The target was a peroxiredoxin from Pseudonocardiaceae, possibly a single domain of the full protein.

Target sequence: MGANPLAGHVIPGVNGTAVDFDAHRGAPLVVILGNRHTQKTGHEIIESLRSHPQTMSVRVVQVACLRDVPKPLQAMATRHITAGYRGQLSDLAARRAALGAPAVDESTLLNIALDWTGEVTGSFGFSAADRTPVVLVFDHELALLARVTEPGAFAAVRAALATTSVEGTV

Starting minibinder, 75 residues: NKKKKKVKKYIKKVKETLEYFKQFRKEGFKNNEEFTKEEFKKELKKAYKNSKELRKLMSKEDKEELKKAFEDAME

This is the structural model for those sequences.
Amino acid sequence: MGANPLAGHVIPGVNGTAVDFDAHRGAPLVVILGNRHTQKTGHEIIESLRSHPQTMSVRVVQVACLRDVPKPLQAMATRHITAGYRGQLSDLAARRAALGAPAVDESTLLNIALDWTGEVTGSFGFSAADRTPVVLVFDHELALLARVTEPGAFAAVRAALATTSVEGTV
Amino acid sequence: NKKKKKVKKYIKKVKETLEYFKQFRKEGFKNNEEFTKEEFKKELKKAYKNSKELRKLMSKEDKEELKKAFEDAME
Repeated sequence: MGANPLAGHVIPGVNGTAVDFDAHRGAPLVVILGNRHTQKTGHEIIESLRSHPQTMSVRVVQVACLRDVPKPLQAMATRHITAGYRGQLSDLAARRAALGAPAVDESTLLNIALDWTGEVTGSFGFSAADRTPVVLVFDHELALLARVTEPGAFAAVRAALATTSVEGTV
Repeated sequence: NKKKKKVKKYIKKVKETLEYFKQFRKEGFKNNEEFTKEEFKKELKKAYKNSKELRKLMSKEDKEELKKAFEDAME
């Protein structure tokens, strides 16, 4: 039951819909903390998860630290992130089809939360200046199982998820 | 000189954000994307206009630097 910095947070999402972290209980969750420096690496981690049958259906929430984005540019930042998200959903659907996975609404497996204040990302020590994404693995009650940075992030994430896989397969 | 340091920090953040937009566009929008090059330029012009109050706090050199950053992002 340890403290969970995600508990109680509701922040904007990429499609204008709020991301309510408490609503993510009930299944394992992977959270990727990122910023403008780490986007490519974060996408590569997601692609690695999606290429493996054991992890291809894990829920991922990317939390973008946008504290350093000047206010006049925030709308453009949102538009850029939204366009990237649409591409990620399309890629996810194609990869799942190639692996024979059942059709789903891909937005249930991948979302982006917009941390304009840096409060959520900051609670894990992540900032707009970081050059490496941080991957957090949570169990079905939002208890933190692992905090992973490069290198070896994918293997460590798989290992942490394996400790929950019996529950996640139900 | 606190104001000067704040303005320089702001301009740096703008330049970094604009570079992110340029990098994103180089990696490509598909042909049918709603966010066309023309719309991108329009949004940049709006963002520059919306910085008017902050620009009042800047030296002539800082204003020129900011304007150049936006112009460079439009090409």

The site was mostly helical, taking in the target's Q39 and a stretch from P72 to S90, with loops contributing R36 and D68 to P70. The binder faced it mainly with its first two helices and the loop between them. All structures and binding outcomes here were computed, and none was measured in an assay. Each variant was compared with the template, the best design up to that point, which at first was the starting binder.

## Variant 1: position 18

Changing L to A at position 18 was predicted to weaken binding greatly. In the template, L18 of the first helix rested against the target's L73, and with alanine no reliable binding pose emerged. The small methyl group probably left this hydrophobic contact unfilled.

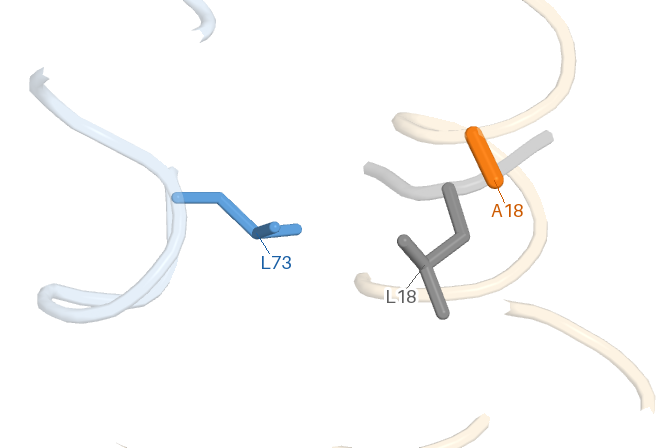
L to A at position 18 beside target L73, with the old side chain in gray, the new one in orange and target residues in blue. Each close-up shows one of several predicted models, with close polar atoms joined by dashes; a bond that most other predictions lack is treated as absent in the text.

## Variant 2: positions 39 and 47

With E to N at position 39 and A to L at position 47, predicted affinity came out far behind the template's. Both positions lay in the second helix. Binder E39 had formed a salt bridge with target R79, whereas the neutral asparagine lay against target M76. Binder A47 had only grazed target P72 and L73, while leucine pressed on target K71 and P72. The binder also sat differently, and either the lost charge or the added bulk could have been responsible.

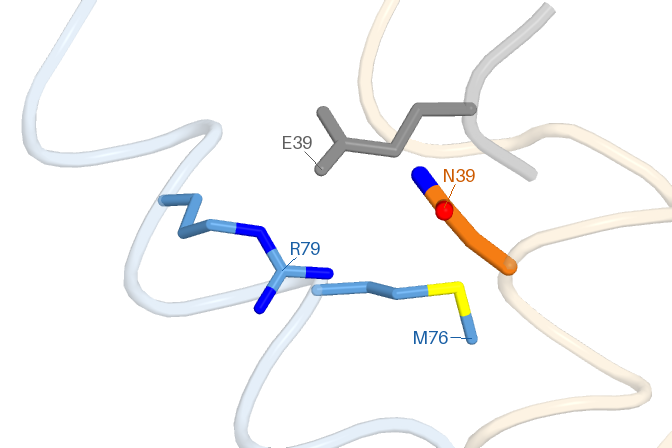
E to N at position 39 near target M76 and R79, with the old binder laid onto the new pose.

## Variant 3: position 47

Introduced alone, A to Y at position 47 was a major setback for predicted binding. Alanine had sat at the edge of contact with target P72 and L73, and the tyrosine variant could not be placed with confidence. Together with the leucine result, this suggested little room for a large side chain.

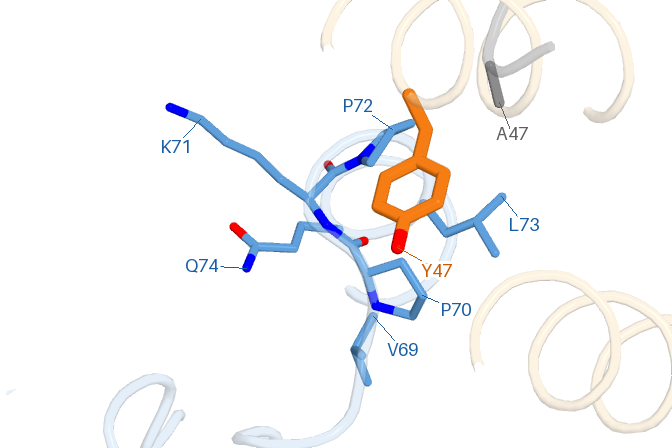
A to Y at position 47, laid onto the earlier pose beside target residues V69 to Q74.

## Variant 4: position 31

Compared with the template, N to L at position 31 produced tighter modelled binding. This loop asparagine had made no lasting contact, but leucine settled against target A83, and binder F24 gained contacts with target Q39 and I81. A nonpolar side chain plausibly suited the small, nonpolar alanine and helped seat the neighbouring region. This variant became the template.

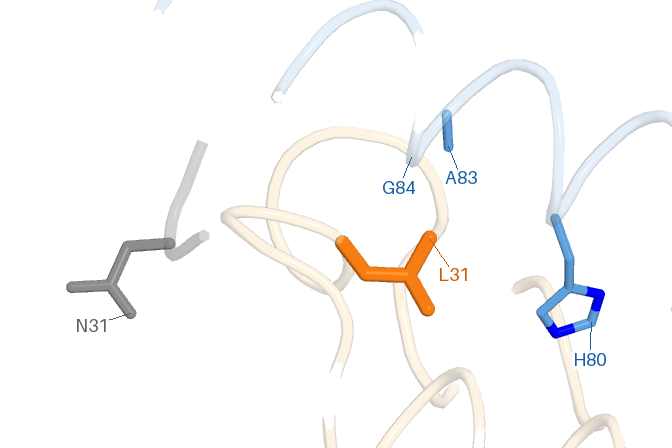
N to L at position 31 near target H80, A83 and G84, with the old binder laid onto the new pose.

## Variant 5: position 50

The model suggested that N to L at position 50 left affinity lower than before. Neither side chain at this second-helix position touched the target consistently. The pose changed, but local contacts did not explain the loss.

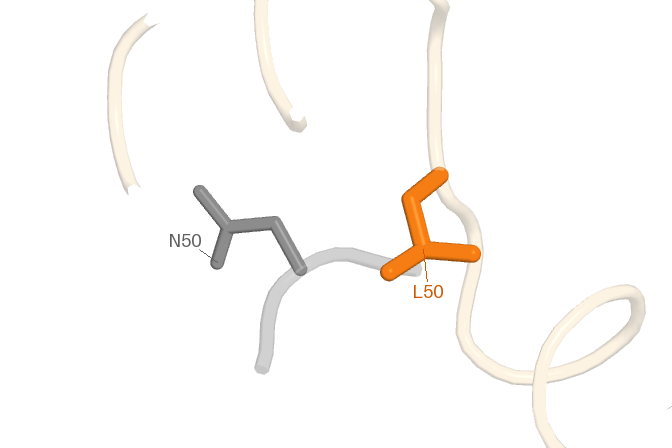
N to L at position 50, with the old binder laid onto the new pose and no target residue near enough to draw.

## Variant 6: position 43

With E to D at position 43, computed affinity probably sank below the template's. Aspartate kept the glutamate's contact with target M76 and its salt bridge to target R79. Elsewhere, binder Y10 and N50 gained contact with target P72, but binder K13, E16 and F24 lost their packing against target D68, R36 and I81, respectively. The shorter side chain may have held its salt bridge at the cost of shifting the interface.

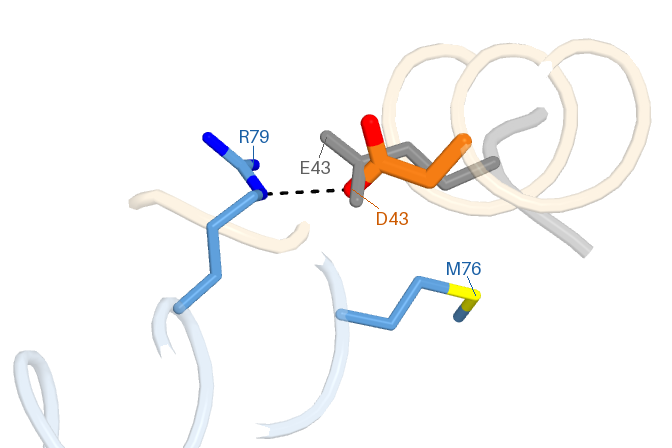
E to D at position 43 beside target M76 and R79.

## Variant 7: positions 29 and 39

Together, F to L at position 29 and E to I at position 39 were predicted to weaken binding sharply. The loop's F29 had brushed target G87, and leucine made no steady contact. Isoleucine at 39 scarcely reached target R79 and could not form a salt bridge, while binder F24 came away from target I81 and G84. Both variants that removed the charge at 39 fared badly, although each carried a second substitution.

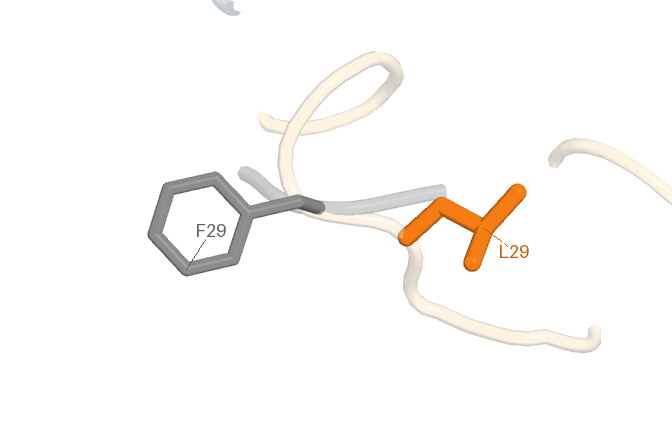
F to L at position 29, with the old binder laid onto the new pose and no target residue near enough to draw.

## Variant 8: position 10

For Y to F at position 10, predicted affinity came out about even with the template's. Tyrosine in the first helix had lain against target P70, and phenylalanine touched both that proline and target P72. Aromatic rings pack well against proline, and the hydroxyl appeared dispensable. The template stayed unchanged.

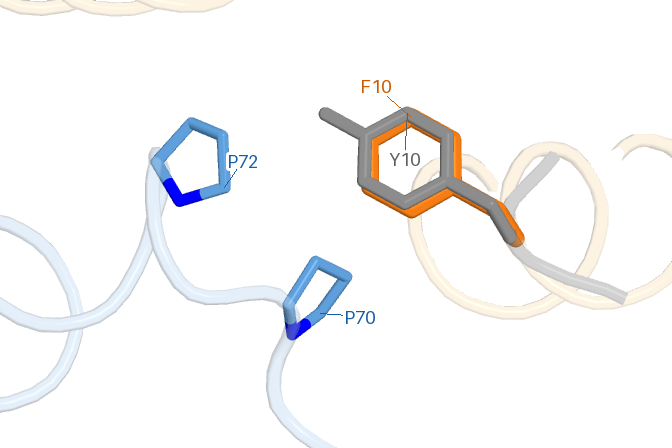
Y to F at position 10 beside target P70 and P72.

## Variant 9: positions 16 and 35

The pairing of E to D at position 16 with F to H at position 35 was a setback for modelled binding. Aspartate kept the salt bridge to target R36 and no longer lay close to the like charge of target D68. The loop's F35 had covered target M76, R79 and H80, but histidine only skimmed H80. Binder E39 also lost its bridge to target R79, and binder F24 its hold on target I81 and G84. The smaller, more polar ring was a plausible cause, though it was not tested alone.

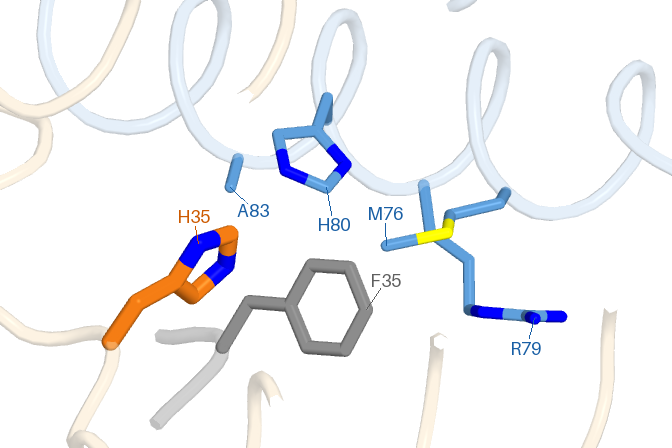
F to H at position 35 near target M76, R79, H80 and A83.

## Variant 10: position 43

Against the template, E to L at position 43 produced much looser predicted binding. Glutamate had combined packing on target M76 with a salt bridge to target R79, and the leucine variant found no dependable pose. Considered alongside aspartate, this implied that both charge and reach mattered.

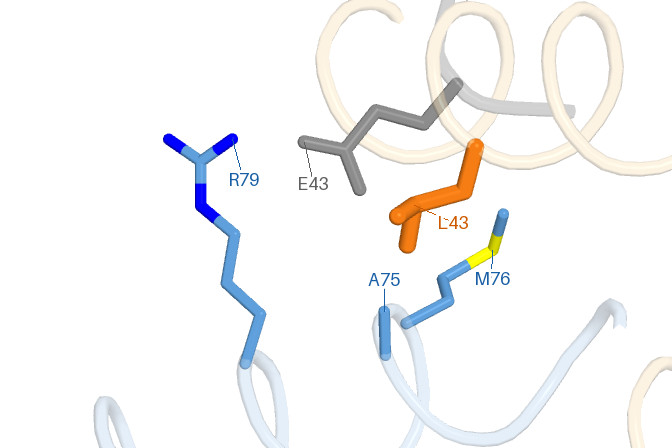
E to L at position 43, laid onto the earlier pose near target A75, M76 and R79.

## Variant 11: positions 18 and 25

The model suggested that L to I at position 18 with R to S at position 25 left affinity far lower. Isoleucine, which branches closer to the backbone, did not maintain leucine's contact with target L73. Binder R25, also in the first helix, had packed against and hydrogen-bonded to target H80, which serine hardly reached. Binder E16, F21 and F24 also lost packing on target R36, L73 and I81, respectively. The effects of the two substitutions could not be separated.

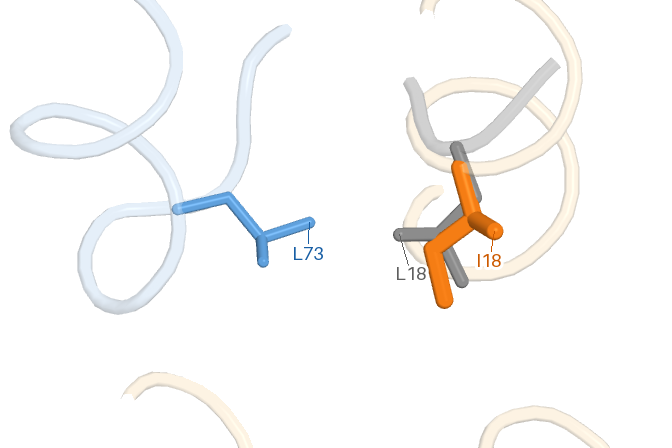
L to I at position 18 beside target L73.

## Variant 12: position 34

With E to Q at position 34, predicted affinity probably fell below the template's. Glutamine at this loop position still lay against target R86 but lost the salt bridge. Binder Y20 gained packing on target Q39, while binder F24 slipped off target I81 and G84. Because the two side chains were so similar in size, charge was the likely difference.

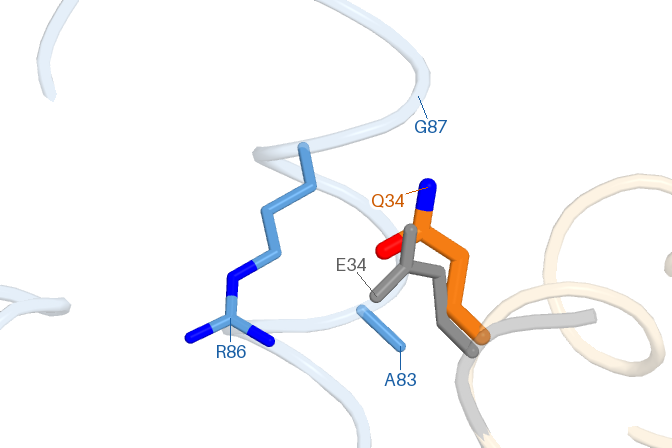
E to Q at position 34 near target A83, R86 and G87.

## Variant 13: position 16

Changing E to L at position 16 was predicted to weaken binding severely. Glutamate had paired with target R36 despite the nearby negative charge of target D68, and leucine gave no trustworthy pose. The salt bridge was apparently worth more than relief from that repulsion.

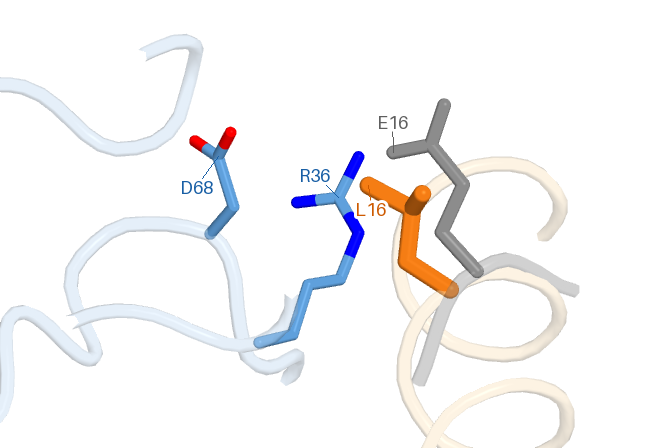
E to L at position 16, laid onto the earlier pose near target R36 and D68.

## Variant 14: positions 10 and 40

With Y to F at position 10 and F to Y at position 40, computed affinity came out ahead of the template's. Phenylalanine at 10 again extended the contact from target P70 to P72. Tyrosine at 40, in the second helix, lay against target M76 and H80 just as phenylalanine had. Since the substitution at 10 had been neutral alone, the gain probably came from position 40 or from the combination, although the contacts showed no role for the new hydroxyl. Both substitutions were carried into the new template.

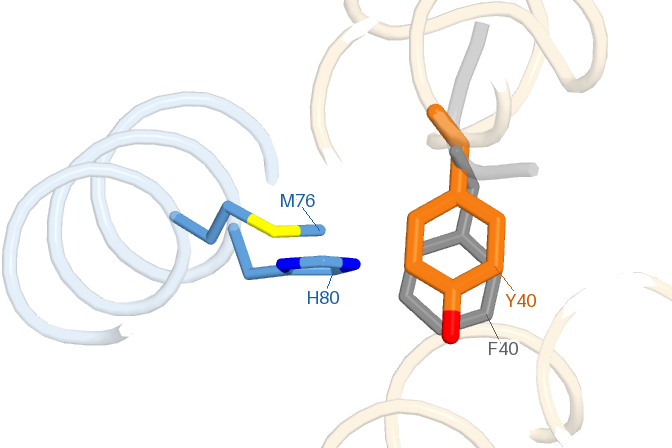
F to Y at position 40 beside target M76 and H80.

## Variant 15: position 21

Introducing F to K at position 21 was a large setback for predicted binding. From the first helix, F21 had spanned target L73, M76, A77 and H80, and with lysine no convincing pose remained. A flexible, charged side chain was presumably a poor match for this largely nonpolar patch.

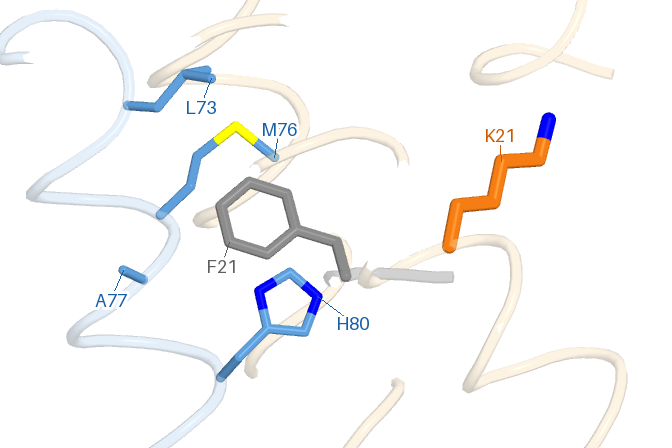
F to K at position 21, laid onto the earlier pose near target L73, M76, A77 and H80.

## The final design and the target's preferences

The best design was variant 14, which carried N to L at position 31, Y to F at position 10 and F to Y at position 40. Its interface was modelled with confidence, and its predicted binding was far better than the starting binder's.

Final sequence: NKKKKKVKKFIKKVKETLEYFKQFRKEGFKLNEEFTKEEYKKELKKAYKNSKELRKLMSKEDKEELKKAFEDAME

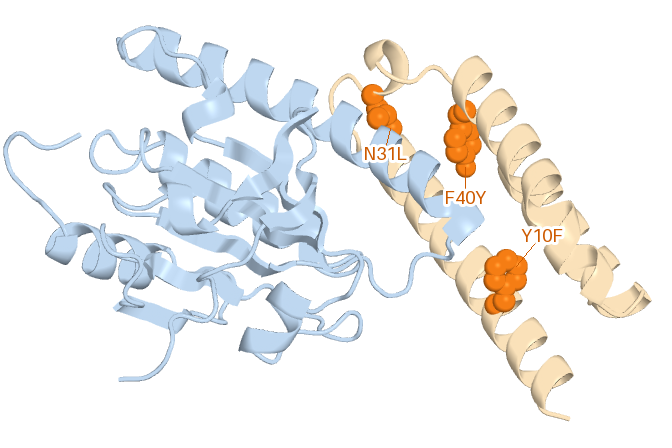
The final complex, with the target in pale blue, the binder in pale orange and the side chains that differ from the start as orange spheres.

The predictions favored a hydrophobic centre, with binder L18 against target L73 and binder F21 spanning target L73 to H80. Around it they favored leucine at 31 against target A83, either aromatic ring at 10 against target P70, and tyrosine at 40, tested only alongside F10, against target M76 and H80. Binder F24, F35 and R25 also surrounded target H80, though none was varied alone, and F24 lost contact with target I81 in several variants predicted to bind more weakly.

At the rim, the predictions favored acidic side chains facing the target's arginines: binder E16 for R36, E34 for R86, and E43 and probably E39 for R79. They argued against neutralizing these glutamates, shortening the one at 43, shrinking the leucine at 18, placing lysine at 21, adding leucine at 50 or putting a bulky side chain at 47.